Engineer: The target is a bacterial YdeI/OmpD-associated family protein.

Target sequence: MSSDESDRSRLTRDIHAMPDDIRQALSTRGVMEAYRRRPPYQQNDYVGWITRAKLPATRARRLAQMLDELERGGIYMHMTWHGER

Starting minibinder: SNFTRADVKRAIRRYVRDEKLRADALLVVNQQPPGAPPREVLRHVIMHFENRGRYRLARLFRRIFLGQ

Co-folded model of the target and the binder:
């Protein structure tokens, strides 16, 4: 079988692997549902991008950017995102 | 400058050797809204490569589709 059938299994994995600081920030800012409505690749890439920051200041800036983009809507990584609900 | 979503998928299949990265990149394309401009679809694929540190692939796709 091709790798296409594993595509569906990736839809839920990253929600369960989310670091506590990111999860709390999403909840506190009131954007958790906005996050969950994003396509899986955006959820995955946001968390990965924030987690790969080596400096705490960089992690905080990346986290703040995600929260702002989710709150404002229509934006992903500074790009227009038209896939809103 | 005149390319389709299918052209982006074809390039992913042709140039992305890593099986997992290739499958993930195809997912990025398939997760774009119906009717998204192909250039916008491409920008999201390129961003995905950059977020994974795959800068040579990002540059290749810019060259193929955007002439950069």
């Amino acid at each position: 079988m091709s790798s296409d059938e594993s595509d569906r299994s990736r839809l839920t994995r990253d929600i369960h692997a989310m670091p506590d600081d990111i999860r709390q920030a999403l909840s506190t800012r009131g954007v958790m549902e906005a996050y969950r409505r994003r396509p899986p690749y955006q959820q995955n890439d946001y968390v990965g991008w924030i987690t790969r920051a080596k400096l705490p200041a960089t992690r905080a800036r990346r986290l703040a950017q995600m929260l702002d983009e989710l709150e404002r809507g229509g934006i992903y990584m500074h790009m227009t995102w038209h896939g809103e609900r | 400058s005149n390319f389709t979503r299918a052209d982006v998928k074809r390039a992913i299949r042709r140039y992305v050797r890593d099986e997992k990265l290739r499958a993930d990149a195809l997912l990025v394309v398939n997760q774009q809204p119906p009717g998204a401009p192909p250039r916008e679809v491409l920008r999201h694929v390129i961003m995905h490569f950059e977020n994974r540190g795959r800068y040579r692939l990002a540059r290749l796709f810019r060259r193929i589709f955007l002439g950069q």

Analyst: All the structures and binding effects discussed here are predicted rather than measured.

Engineer: The first round combines R5L, R43M and M47R in the binder. What happens?

Analyst: Predicted affinity rises, making this the template, the best design so far and the base for further substitutions. On helix 3, Arg47 keeps methionine's packing against target Met77 and Met79 and adds a hydrogen bond to the Met77 backbone. Met43 only grazes target Met79, where arginine packed, and position 5 on helix 1 has no lasting contact either way. Binder Arg52 loses its salt bridge to target Asp45. The new bond may help, but no substitution can be credited alone.

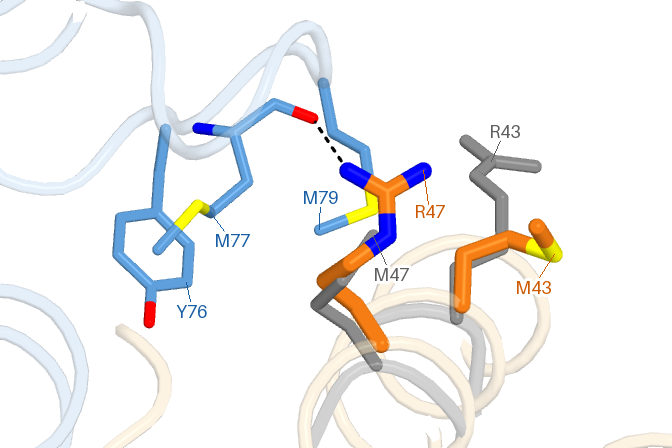
M47R and R43M near target Tyr76, Met77 and Met79, with old side chains gray, new ones orange and target residues blue. Only one of the repeated predictions is pictured each time, with dashes for its possible hydrogen bonds; the text follows the consensus of the predictions, so the two can differ.

Engineer: What about R47V?

Analyst: It is expected to enhance affinity, and it enters the template. Valine gives up the backbone bond but still rests against target Met77 and Met79, while binder Asn51 gains contact with Met77. A compact nonpolar group plausibly suits these methionines in this setting.

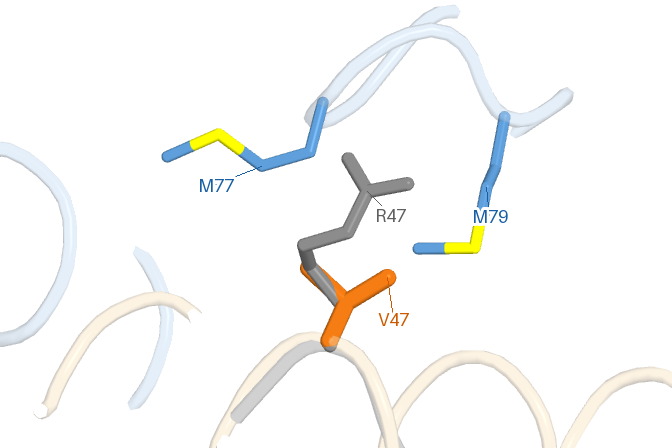
R47V beside target Met77 and Met79.

Engineer: And N30D, on helix 2?

Analyst: Predicted affinity falls sharply. Neither side chain touches the target consistently, yet the binder shifts position and its Asn51 loses target Met77. The added negative charge may act indirectly.

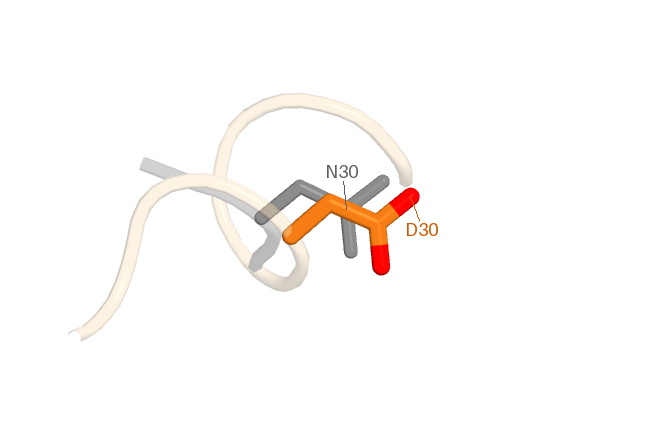
N30D, with the old binder overlaid on the new pose and no target residue close enough to draw.

Engineer: What does Q32F do in the loop after helix 2?

Analyst: The predicted effect is strongly negative. Gln32 hydrogen-bonds to target Tyr41, and with phenylalanine no reliable binding arrangement emerges. Losing the amide may contribute, though the contacts cannot establish that.

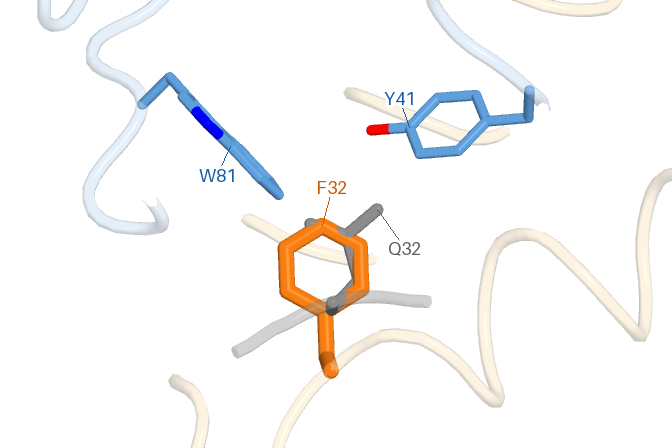
Q32F overlaid on the earlier pose, near target Tyr41 and Trp81.

Engineer: Suppose Q31S comes together with V47R.

Analyst: The pair is expected to help, and both carry forward. On helix 2, Ser31 keeps target Pro39 and Tyr41 but gives up glutamine's contact with Pro40 and its bond to the Tyr41 backbone. Arg47 covers the same methionines as valine. Binder Pro33 gains target His82, and binder Glu40 and His44 gain target Thr80, while His44 loses target Trp81 and binder Asn51 loses target Trp49. Only Ser31 separates this design from the first round's, so serine accounts for the gain over that one, perhaps by letting its neighbours settle differently.

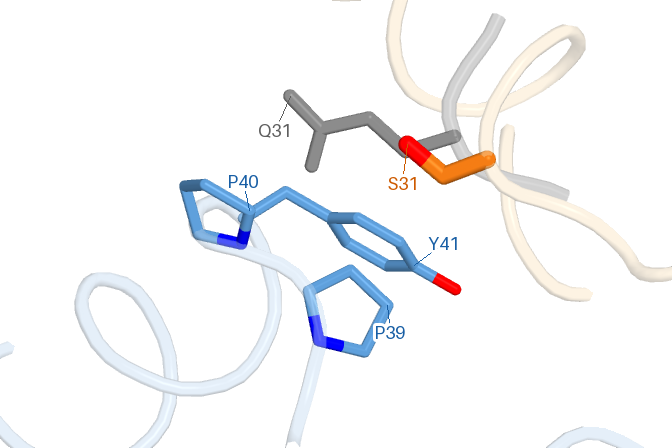
Q31S beside target Pro39, Pro40 and Tyr41.

Engineer: How do S31T and N51M fare?

Analyst: They are expected to reduce affinity. Thr31 keeps serine's partners, and Met51 on helix 3 keeps asparagine's, target Asp45, Met77 and Arg52, while adding Trp49. Binder Lys20 gains a salt bridge to target Asp14, but binder Glu40 loses its packing against target Thr80. The contacts do not clearly explain the decline.

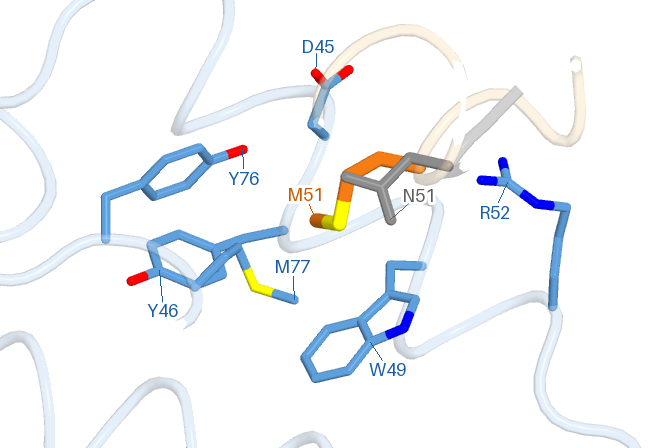
N51M among target Asp45, Trp49, Arg52 and Met77.

Engineer: And N51E alone?

Analyst: Predicted affinity falls steeply, and the binder cannot be placed with confidence. Asn51 lies against target Asp45, so glutamate probably brings two negative charges too close.

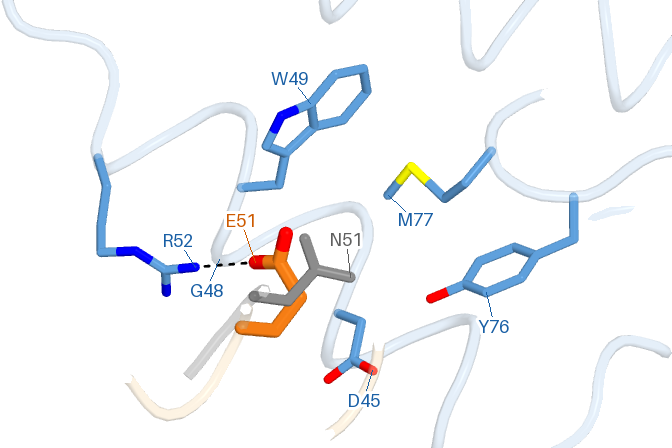
N51E near target Asp45, Trp49, Arg52 and Met77.

Engineer: Back in the loop, what about P33A?

Analyst: The predicted effect is about neutral, so the template stays. Proline touches target Trp81, His82 and Gly83, whereas alanine reaches only His82. The ring's extra contacts apparently add little.

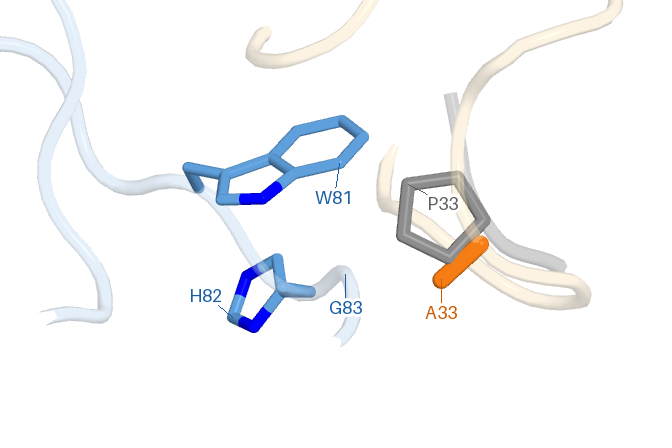
P33A beside target Trp81, His82 and Gly83.

Engineer: What comes of M43W with R47I?

Analyst: They are expected to hurt badly. In the template, Met43 brushes target Met79 and Arg47 lies across Met77 and Met79, but the variant has no dependable pose. Bulk or branching could be responsible, and this round cannot separate them.

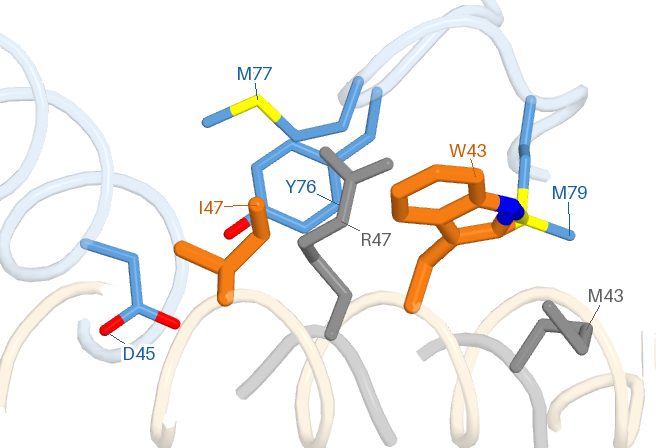
R47I and M43W near target Asp45, Tyr76, Met77 and Met79.

Engineer: How about V28L with N51M?

Analyst: The predicted effect is heavily negative. On helix 2, Leu28 meets target Tyr41 as valine does, and Met51 again adds target Trp49. Binder His44 gains target Trp81, but binder Ser31 loses Tyr41. The larger leucine may disturb the fit around that ring, although its effect is not isolated.

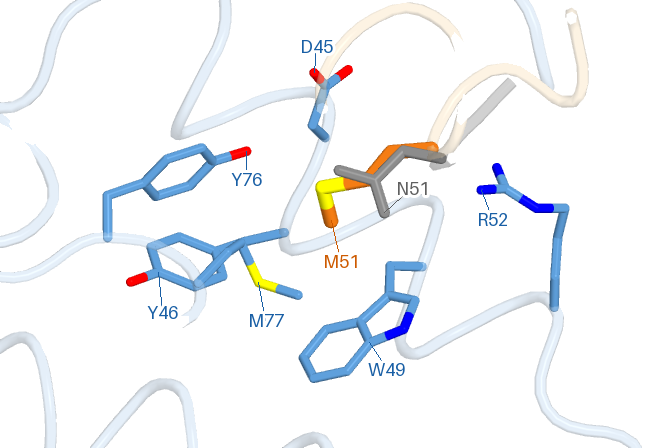
N51M with target Asp45, Trp49, Arg52 and Met77.

Engineer: And V28M, H48I and N51W together?

Analyst: Predicted affinity falls a long way, with no trustworthy pose. Isoleucine cannot make the hydrogen bond from binder His48 to target Asp45, and the other substitutions add bulk where the template meets target Tyr41, Asp45 and Met77. Any of these could contribute.

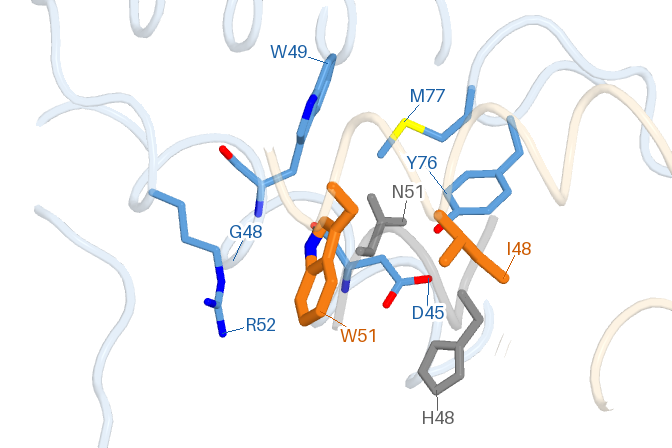
N51W and H48I near target Asp45, Trp49, Arg52 and Met77.

Engineer: What does E40V do on helix 3?

Analyst: Predicted affinity is essentially unchanged, and the template keeps glutamate. Glu40 sits against target Thr80 and hydrogen-bonds to His82, while valine merely skims Thr80. Binder Gln32 and His44 both gain target Trp81, which may offset the loss.

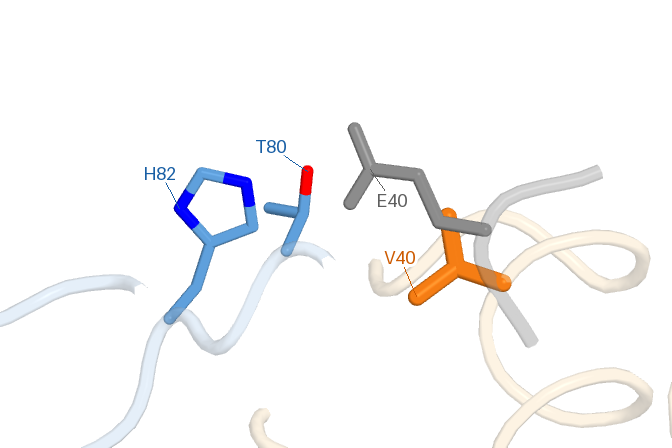
E40V beside target Thr80 and His82.

Engineer: What if V28A, Q32R and E40Q are combined?

Analyst: That is expected to reduce affinity greatly, and the binder's placement becomes uncertain. Val28 and Gln32 both engage target Tyr41, so shrinking one and charging the other may undo that fit. Glutamine also removes the charge beside target His82, so the cause stays unresolved.

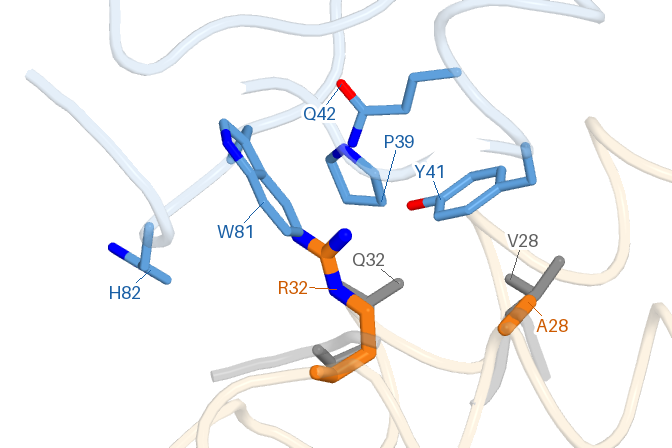
Q32R and V28A overlaid on the earlier pose, near target Pro39, Tyr41 and Trp81.

Engineer: And R47I by itself?

Analyst: It is expected to hurt considerably. Isoleucine retains arginine's packing with target Met77 and Met79, though binder Asn51 loses Met77. Valine, also branched and nonpolar, is favorable in the earlier Gln31 design, so lost charge alone is a poor explanation. Exact shape or the surrounding residues may matter.

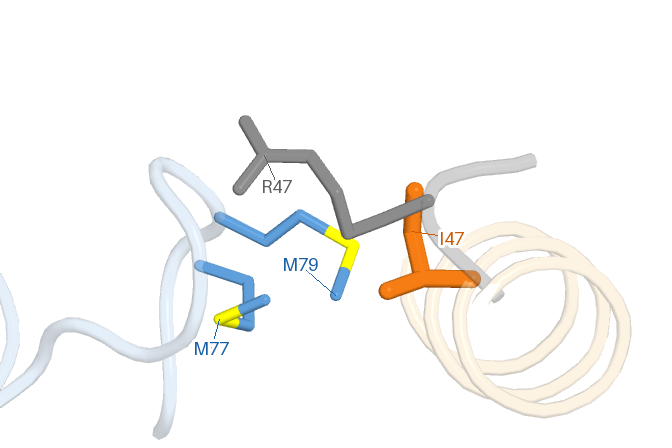
R47I beside target Met77 and Met79.

Engineer: What happens with H44Y on helix 3?

Analyst: Predicted affinity falls drastically, and no convincing complex emerges. His44 hydrogen-bonds to target Tyr41 and the Thr80 backbone while nestling against Tyr76 and Met79. The longer tyrosine probably cannot reproduce the bonding geometry of histidine's compact ring.

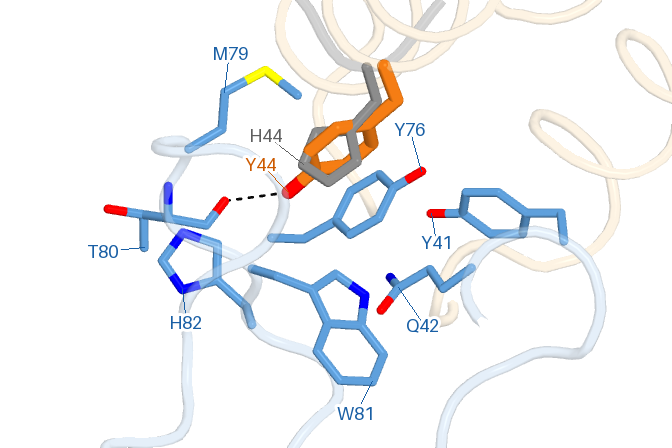
H44Y among target Tyr41, Tyr76, Met79 and Thr80.

Engineer: How does Q32F do alongside H48F?

Analyst: The predicted effect is roughly neutral, leaving the template in place. Phe32 trades the bond to target Tyr41 for packing against Trp81, and Phe48 trades the bond to target Asp45 for packing against Tyr41. Binder Glu40 and His44 gain contacts, while Ser31, Pro33 and Asn51 lose some. Since Q32F alone is strongly unfavorable in an earlier template, Phe48 may compensate by covering Tyr41, though Ser31 also differs between those designs.

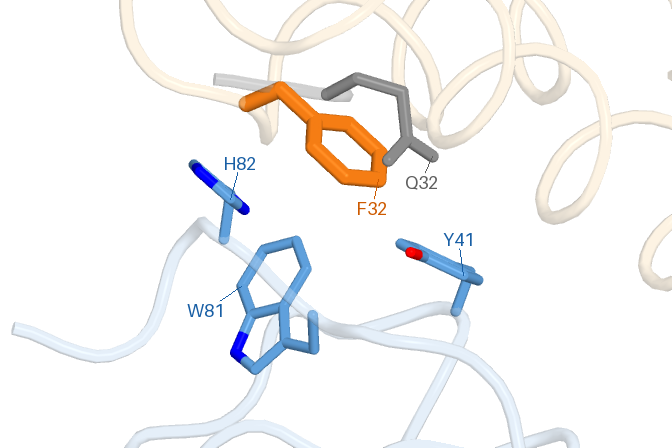
Q32F near target Tyr41, Trp81 and His82.

Engineer: What about V28M alone?

Analyst: The predicted effect is severely negative. Valine rests against target Tyr41, whereas methionine leaves no reliable pose. This suggests there is little room for a longer side chain.

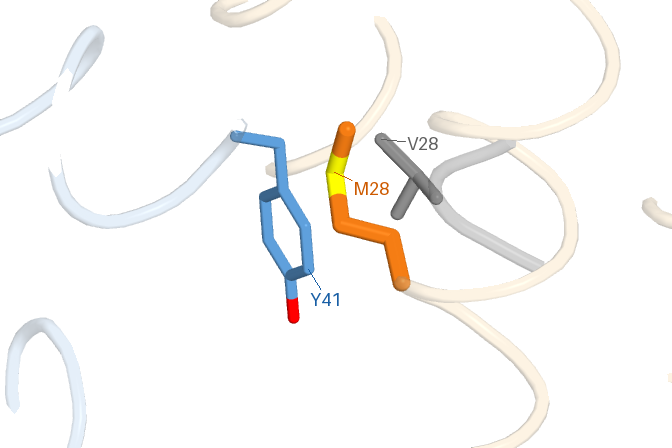
V28M beside target Tyr41.

Engineer: And E40Y, R47W and E50W, all on helix 3?

Analyst: They are expected to reduce affinity substantially. Tyr40 keeps target Thr80 and bonds to its backbone instead of to His82. Trp47 extends beyond the methionines to target Asp45, Trp49 and Tyr76, while Trp50 loses glutamate's faint touch on target Arg52. Binder Asn51 gains hydrogen bonds to target Arg52 and the Asp45 backbone but stops packing against Asp45 and Met77. Crowding is possible, but the contacts give no clear cause.

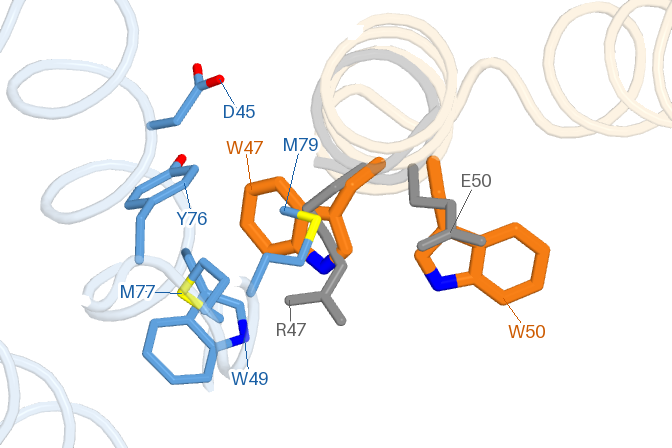
R47W and E50W near target Asp45, Trp49, Tyr76, Met77 and Met79.

Engineer: Which design is best overall?

Analyst: The fifth round's, carrying R5L, Q31S, R43M and M47R. Its predicted affinity is far above the starting design's, and its interface is modelled with confidence, including the salt bridge from binder Arg52 to target Asp45.

Final sequence: SNFTLADVKRAIRRYVRDEKLRADALLVVNSQPPGAPPREVLMHVIRHFENRGRYRLARLFRRIFLGQ

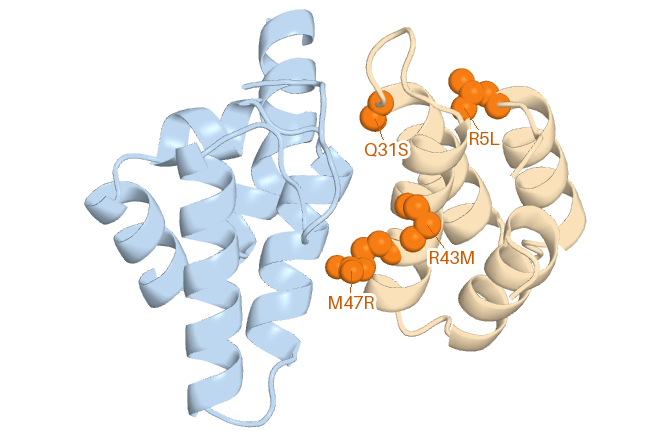
The final complex, with the target pale blue, the binder pale orange and side chains that differ from the start as orange spheres.

Engineer: So what does this target want from a binder?

Analyst: The predictions favor a close fit around target Tyr41, supplied by the binder's compact Val28, small Ser31 and hydrogen-bonding Gln32 and His44. At target Asp45 they favor binder His48, neutral Asn51 and positive Arg52, although paired phenylalanines at binder positions 32 and 48 do about as well. Target Met77 and Met79 accept arginine at binder position 47, or valine in the Gln31 background. Binder positions 33 and 40 are more forgiving, tolerating alanine and valine respectively.

In the binder, the predictions disfavor added negative charge at 30 or 51, methionine at 28, tyrosine at 44, isoleucine at 47 and Q32F on its own. Larger side chains that reach more of the target bring no predicted gain in the combinations tried, so fit appears to matter more than reach.